The target is an archaeal HicB-like antitoxin of a bacterial-type toxin-antitoxin system, possibly a single domain of it: MGKPKHYLDIVIVKEKLSTGRPVFVAHCTSLGITSQGSTVEDATKNIKEAIDLYLEECPEKVEEVTSESPPTFSFVEV

The starting antibody Fv, numbered sequentially along each chain: VH: QVQLVESGPEMRKPGESLKISCKTSGYNFNRYWIAWVRQLPGKGLQWMGIIYPGRGEKRYHPSVQGHVTMSTDSSLTTAYLQWSSLKASDTGIYYCARDGIFQISPDEGDSWGQGTLVTVSS VL: DIQLTQSPDSLAVSLGERATINCKSSQSIISKKLGRSGLAWYQHKSGQPPKLLFFWASIRASGVSDRFSGSGSGTDFTLTIDNLQAEDVALYYCQHFRVFEYNFGQGTKLEIK

A model of the two together, with the target as the first chain:
Amino acid sequence: MGKPKHYLDIVIVKEKLSTGRPVFVAHCTSLGITSQGSTVEDATKNIKEAIDLYLEECPEKVEEVTSESPPTFSFVEV
Amino acid sequence: QVQLVESGPEMRKPGESLKISCKTSGYNFNRYWIAWVRQLPGKGLQWMGIIYPGRGEKRYHPSVQGHVTMSTDSSLTTAYLQWSSLKASDTGIYYCARDGIFQISPDEGDSWGQGTLVTVSS
Amino acid sequence: DIQLTQSPDSLAVSLGERATINCKSSQSIISKKLGRSGLAWYQHKSGQPPKLLFFWASIRASGVSDRFSGSGSGTDFTLTIDNLQAEDVALYYCQHFRVFEYNFGQGTKLEIK
Repeated sequence: MGKPKHYLDIVIVKEKLSTGRPVFVAHCTSLGITSQGSTVEDATKNIKEAIDLYLEECPEKVEEVTSESPPTFSFVEV
Repeated sequence: QVQLVESGPEMRKPGESLKISCKTSGYNFNRYWIAWVRQLPGKGLQWMGIIYPGRGEKRYHPSVQGHVTMSTDSSLTTAYLQWSSLKASDTGIYYCARDGIFQISPDEGDSWGQGTLVTVSS
Repeated sequence: DIQLTQSPDSLAVSLGERATINCKSSQSIISKKLGRSGLAWYQHKSGQPPKLLFFWASIRASGVSDRFSGSGSGTDFTLTIDNLQAEDVALYYCQHFRVFEYNFGQGTKLEIK
């Protein structure tokens, strides 16, 4: 059995900066953390680092907001 | 575009109540923290705390814990700072800001309100 | 708690010269996971909100002139302004992002000599 891992979900949306430039914005709604990047990969990397910093400051949040397996997401058309 | 517009100047006497506001627009209010920062006369900037509208979490600087209350109204996309009993030492300029706490890349940065002057004197 | 002490409290520098502002924290503010120091620099001009200059000690915020530089790690940090211009007259603050008490330094007043 491998070591326990902790997972948090993020949502990445494509937005525009005030200058009109496109940007990808990653949101971690559980922690209220947001990061940006010029690509999905950059936004993911940036929010991961921000989450790591937050959890370093608030280690009690790990058990409160994470799961030990990756969550499943589904979408419906409305 | 992201905007934070604070309520106008206030004059009060010690012991009076006050609620100031920070109306936001141009972004998803429930996905970002709002920070409050004040400048007191003869003293520098003081971080007062942050509030997250999305889950209602608040963190106060110990120096203002129990003296002020932060709140939000998501239907109005507005953050509030209030006192039940003002002190003369509360005189200062109060800023709200959309805070990107723990951001690794500050591209475009956070947006700030213009500041609210609060004057508390006999 | 983590206290930030800036030096000097006030300085006057001739136009075109270099201004140097130091910030010292009472204990290390290095993030264990990132190996970076959780320190920001702000410029504050009268009648305007504070303006972010640097994040993580040395990462320049958008729209900040190349004349500004931030450096340092752990407990000792420096903001440097080269080729000083009249518009650089302001108060300058360091701020940390450790232990959710995000204290500012006491500020440094920069004036033209």

All structures here were modeled, and every effect on binding is a prediction drawn from them rather than a measurement.

The first mutant changed VH arginine 31 to phenylalanine and VH phenylalanine 102 to valine, and predicted affinity rose. In CDR-H1, Arg31 had packed on the target's His27 and made a backbone hydrogen bond to Thr34. Phe31 gave up that bond but lay against both His27 and Thr29. In CDR-H3, the smaller Val102 touched the target's Ala50 and Leu53, where Phe102 had touched Leu53 and Tyr54. This mutant alone could not apportion the credit, and both mutations were carried into the new incumbent.

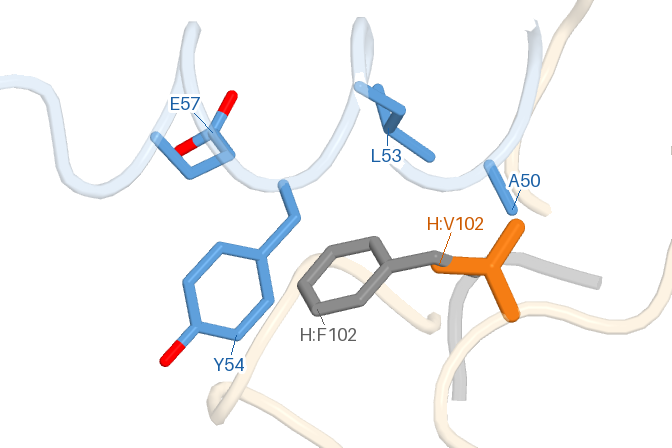
VH phenylalanine 102 (gray) to valine (orange), with target Ala50, Leu53, Tyr54 and Glu57 in blue. The close-ups each come from a single predicted structure, whose polar contacts are dashed; some don't hold up in repeat predictions, and the text doesn't count them.

Changing VL lysine 33 to arginine brought a predicted gain. This CDR-L1 lysine had rested on the target's Asp52, with a backbone hydrogen bond to Glu56. Arginine formed salt bridges with both acids and also packed on Leu53. Its broad guanidinium group probably spanned this acidic stretch of helix better than lysine's single amino group. The mutation was kept.

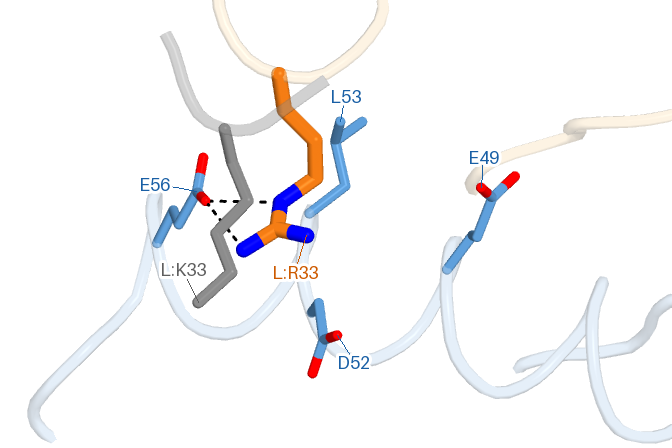
VL lysine 33 to arginine, with target Glu49, Asp52, Leu53 and Glu56.

With VH phenylalanine 31 changed to leucine, predicted affinity was lower. Leucine touched the same target residues, His27 and Thr29, so the contacts did not explain the loss. A flat ring may simply have suited the histidine better than a branched chain.

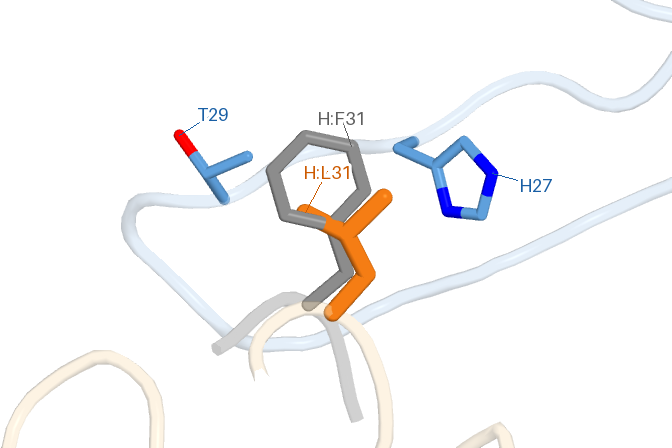
VH phenylalanine 31 to leucine, beside target His27 and Thr29.

VH isoleucine 101 to serine was strongly disfavored by the calculation. From CDR-H3, the isoleucine had packed on the target's Ile33 and Tyr54, whereas serine made no lasting contact. Neighboring VH Val102 also lost its hold on Ala50 and Leu53. A small polar side chain apparently left this hydrophobic patch unfilled.

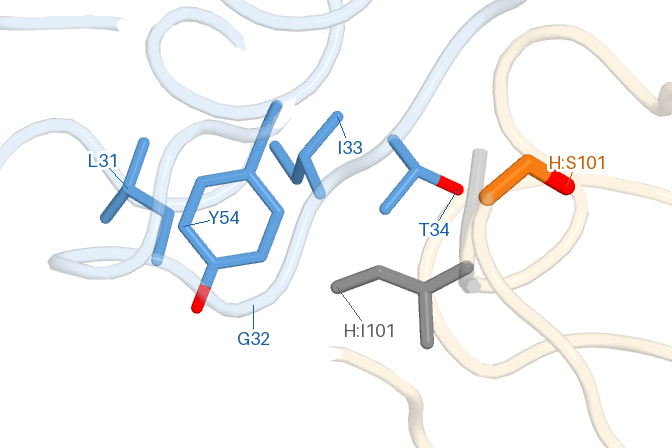
VH isoleucine 101 to serine, with target Leu31, Gly32, Ile33, Thr34 and Tyr54.

Mutating VH isoleucine 104 to methionine left predicted affinity about the same. Methionine preserved the packing on the target's Glu49 and Ala50 and reached Asn46 too, while other contacts came and went. The site seemed to accept either hydrophobic side chain, and the incumbent stayed.

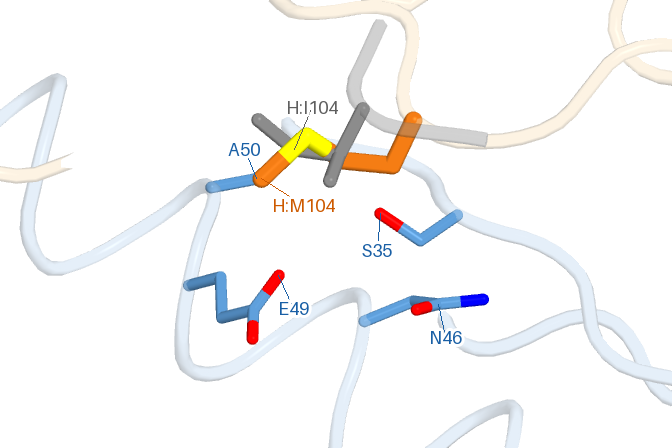
VH isoleucine 104 to methionine, with target Ser35, Asn46, Glu49 and Ala50.

When VH tyrosine 52 became leucine, predicted affinity fell sharply. The CDR-H2 tyrosine had covered the target's Thr29, Leu31 and Gly32 and hydrogen-bonded to the Thr29 backbone. Leucine, shorter and without a hydroxyl, only grazed Gly32. The binder shifted, and VH Trp33 lost its bond to the target's Leu31 backbone, suggesting that the tyrosine helped position the antibody on this loop.

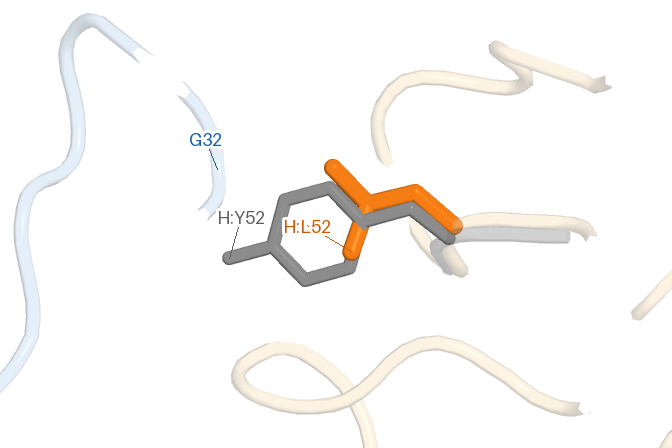
VH tyrosine 52 to leucine near target Gly32, with the old binder laid onto the new pose.

Returning VH phenylalanine 31 to arginine was inferior by the score. Arginine regained the backbone hydrogen bond to the target's Thr34 and still touched His27, but no longer packed on Thr29. This reversal isolated part of the first mutant and indicated that Phe31 helped in its own right. With leucine also falling short, the aromatic ring looked like the useful feature.

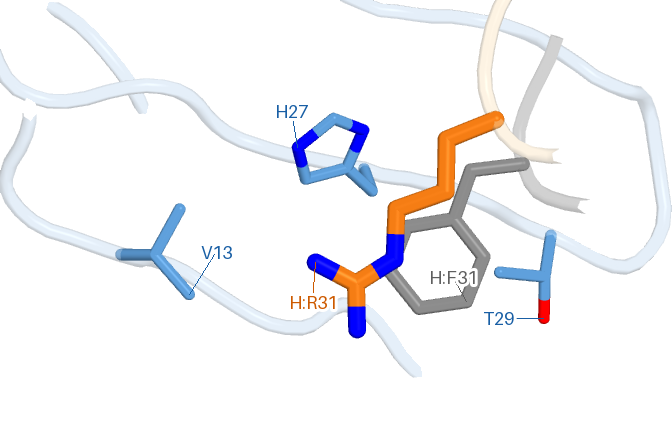
VH phenylalanine 31 to arginine, with target Val13, His27 and Thr29.

VH isoleucine 101 to tyrosine produced a large predicted loss. Tyrosine still packed on the target's Ile33 and Tyr54, but the surroundings suffered: VH Val102 came away from target Tyr54, VH Ile104 from Ala50, and VL Arg33 from Leu53. The ring probably crowded the interface. Taken with serine, it suggested a site that needed a hydrophobic side chain of moderate size.

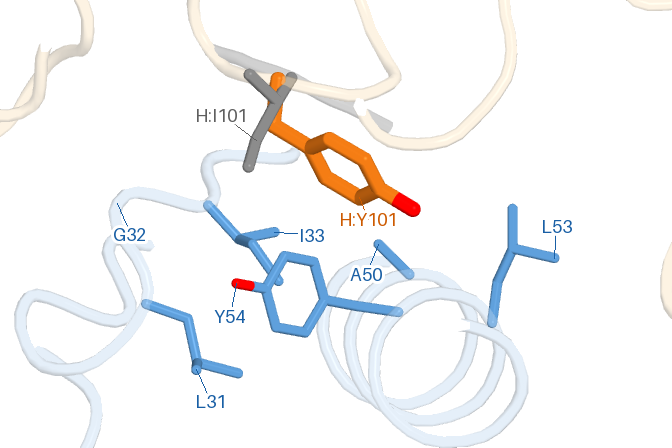
VH isoleucine 101 to tyrosine, with target Ile33, Ala50, Leu53 and Tyr54.

For VH tyrosine 32 to glutamine, predicted affinity was far lower. The CDR-H1 tyrosine had lain on His27 and Thr34, both in target strands. With glutamine the complex could not be modeled reliably, so there were no new contacts to interpret. A flexible amide may have been a poor substitute for the ring's broad face.

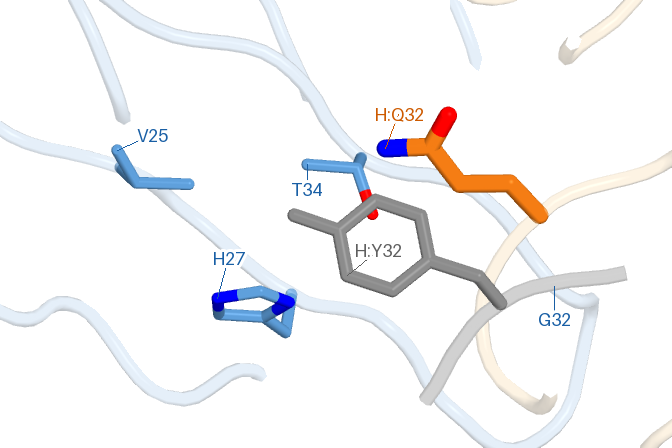
VH tyrosine 32 to glutamine, with target Val25, His27, Gly32 and Thr34.

The calculation disfavored VH tryptophan 33 to arginine. Tryptophan had packed on the target's Gly32 and hydrogen-bonded to the Leu31 backbone. Arginine hardly reached Gly32, the binder moved, and VH Tyr52 lost its bond to the target's Thr29 backbone. Glycine leaves the main chain exposed, and a rigid indole likely covered it better than a flexible, charged side chain.

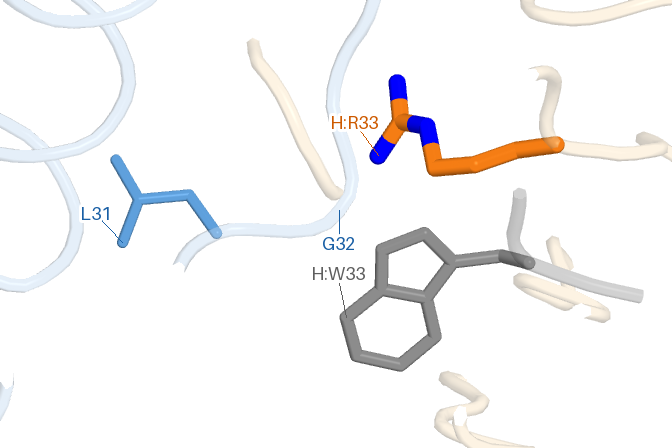
VH tryptophan 33 to arginine, beside target Leu31 and Gly32.

VH serine 105 to threonine was superior by the score. This CDR-H3 serine had hydrogen-bonded to the target's Asn46 and the backbone of Gln36. Threonine packed on Asn46 instead, and VH Val102 gained contact with the target's Ile33. The contacts did not fully explain why giving up hydrogen bonds paid, though the added methyl group may have tightened the loop's fit. This mutant became the incumbent.

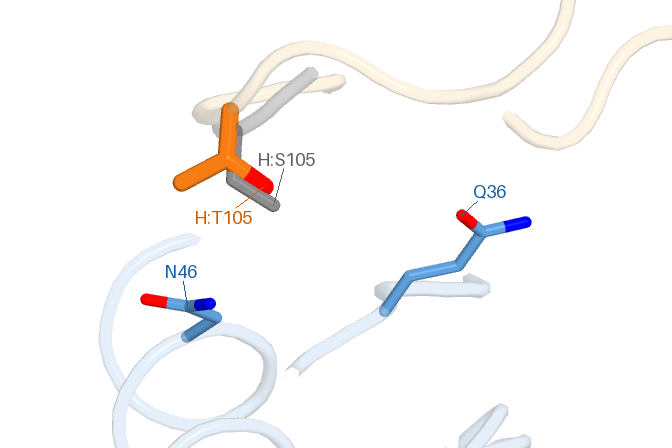
VH serine 105 to threonine, with target Gln36 and Asn46.

Predicted affinity fell on changing VH arginine 55 to isoleucine. The CDR-H2 arginine had packed on the target's Ser30 and hydrogen-bonded to its backbone. Isoleucine only brushed Thr29 and Ser30, presumably lacking both the reach and the donor group this polar loop called for.

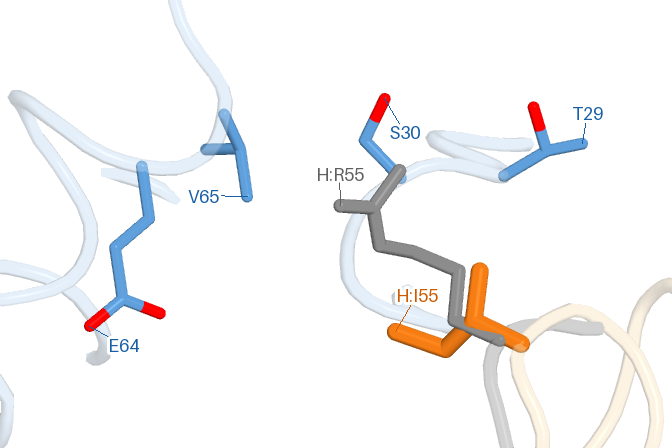
VH arginine 55 to isoleucine, with target Thr29, Ser30, Glu64 and Val65.

Pairing VL arginine 33 to lysine with VL arginine 98 to proline made predicted affinity much lower. Lys33 reverted to packing on the target's Asp52 and a backbone hydrogen bond to Glu56, without the salt bridges. In CDR-L3, Pro98 abandoned the salt bridge to the target's Glu57 and made no stable contact. The earlier single mutant implicated position 33, but the proline's share was unknown.

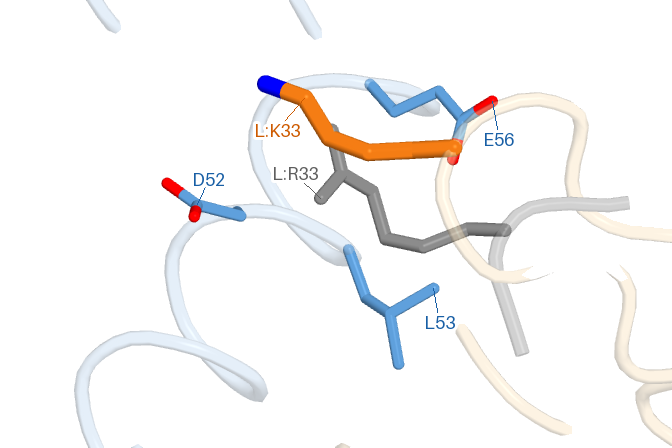
VL arginine 33 to lysine, with target Asp52, Leu53 and Glu56.

VH aspartate 107 to glutamate, together with VL serine 58 to aspartate, gave a predicted loss. Asp107 had packed on the target's Gln36, while the longer glutamate only skimmed Gln36 and Leu17. Position 58, in CDR-L2, had no consistent target contact in either form. Looser packing or extra negative charge near an acidic target could have been responsible, but the mutations were not tested separately.

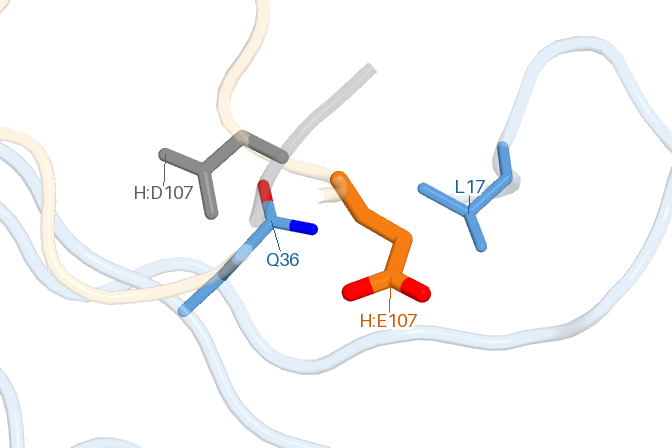
VH aspartate 107 to glutamate, with target Leu17 and Gln36.

VH glycine 54 to leucine made no real difference to predicted affinity. The CDR-H2 glycine had not engaged the target, and leucine added packing on Thr29. There was evidently room, but the new contact brought no clear benefit and was not adopted.

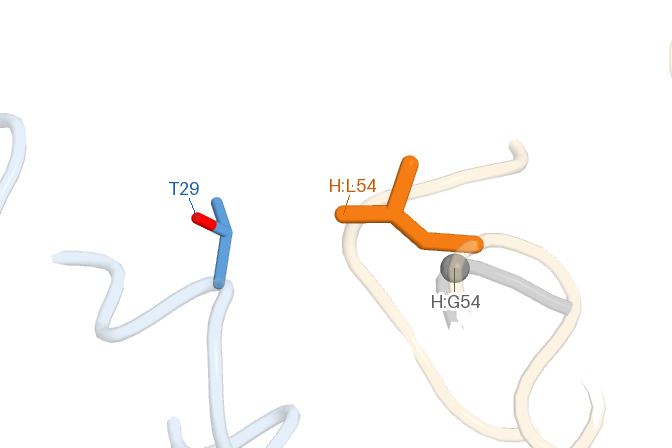
VH glycine 54 to leucine, beside target Thr29.

A mutant combining VH glycine 100 to tyrosine and VH isoleucine 101 to leucine was inferior by the score. Gly100 had made a main-chain hydrogen bond with the backbone of the target's Thr34. Tyrosine replaced it with packing on Thr34 and a hydrogen bond to Gln36. Leu101 kept the target's Ile33 and Tyr54 but lost Gly32, and VH Val102 slipped off Ile33 and Tyr54. Either mutation could have disturbed the close fit of CDR-H3.

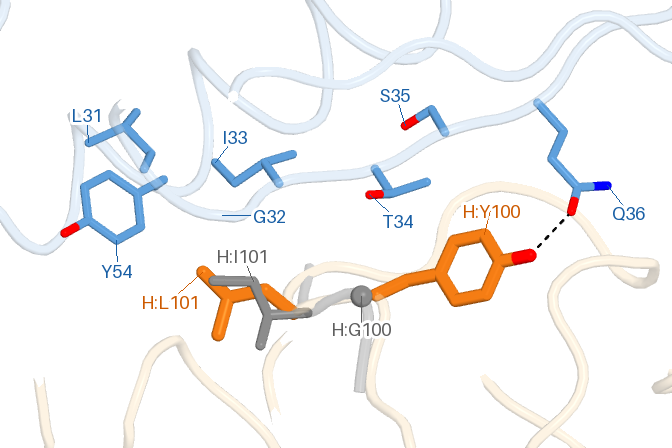
VH glycine 100 to tyrosine and isoleucine 101 to leucine, with target Gly32, Ile33, Thr34, Gln36 and Tyr54.

Changing VH tyrosine 32 to glutamate caused a steep fall in predicted affinity. As with glutamine, no trustworthy binding geometry emerged. Since the neutral and acidic replacements both did so poorly, losing the tyrosine's packing on the target's His27 and Thr34 seemed a likelier cause than charge.

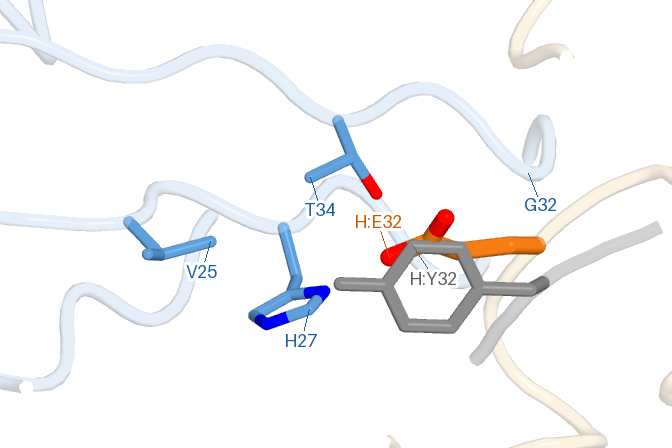
VH tyrosine 32 to glutamate, with target Val25, His27, Gly32 and Thr34.

The combination of VL leucine 34 to lysine and VL arginine 98 to proline was disfavored by the calculation. Lys34 retained leucine's packing on the target's Glu49, added a salt bridge to it and touched Leu53. However, Pro98 again gave up the bridge to the target's Glu57, and VL Arg33 lost its bridge to Glu56 and its packing on Leu53. Both mutants containing Pro98 scored worse, which cast suspicion on it without isolating it.

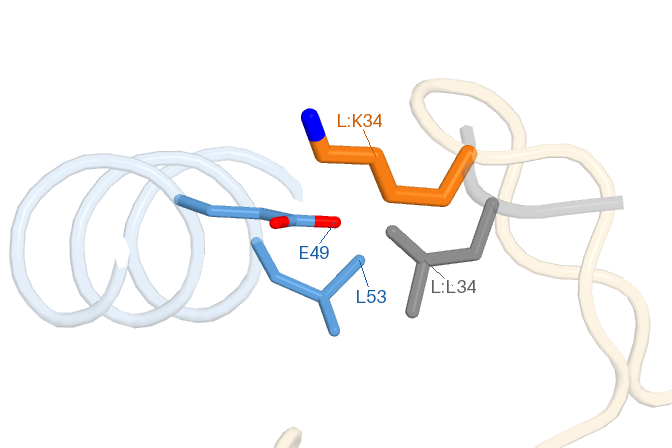
VL leucine 34 to lysine, with target Glu49 and Leu53.

The best design overall carried VH Phe31, Val102 and Thr105 and VL Arg33. Its predicted affinity was far higher than the starting design's, although its interface was modeled with only moderate confidence.

Its sequence: VH: QVQLVESGPEMRKPGESLKISCKTSGYNFNFYWIAWVRQLPGKGLQWMGIIYPGRGEKRYHPSVQGHVTMSTDSSLTTAYLQWSSLKASDTGIYYCARDGIVQITPDEGDSWGQGTLVTVSS VL: DIQLTQSPDSLAVSLGERATINCKSSQSIISKRLGRSGLAWYQHKSGQPPKLLFFWASIRASGVSDRFSGSGSGTDFTLTIDNLQAEDVALYYCQHFRVFEYNFGQGTKLEIK

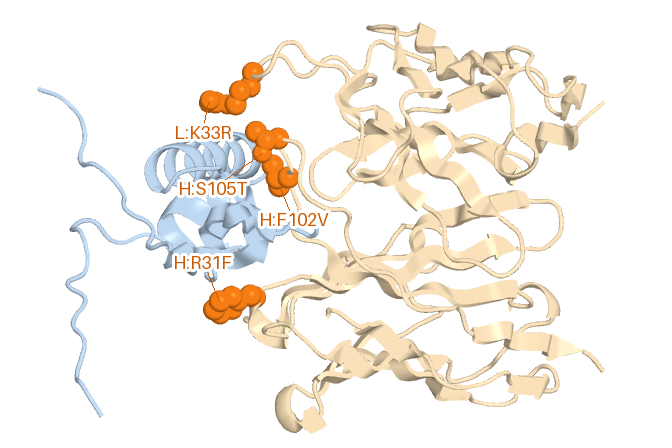
The final complex, with the target pale blue, the binder pale orange and the side chains that differ from the start as orange spheres.

Across these mutants, the predictions favored aromatic side chains against the target's strands and loop from His27 to Thr34: phenylalanine at VH 31, tyrosine at VH 32 and 52, and tryptophan at VH 33. The last two also hydrogen-bonded to the target's backbone, as did arginine at VH 55.

On the hydrophobic patch formed by the target's Ile33, Ala50, Leu53 and Tyr54, they favored compact aliphatic side chains, above all isoleucine at VH 101. The best design set it between Gly100 and Val102, though neither neighbor was tested alone. VH 104 accepted isoleucine or methionine, and threonine was preferred to serine at VH 105. Along the target's acidic helix, arginine at VL 33 was favored for Asp52 and Glu56, while VL Arg98, paired with Glu57, looked worth keeping.

The predictions argued against replacing the aromatic residues with aliphatic or polar ones, making VH 101 much smaller or larger, and stripping the arginines of their polar contacts. Extra contacts alone, as at VH 54 and 104, did not raise predicted affinity.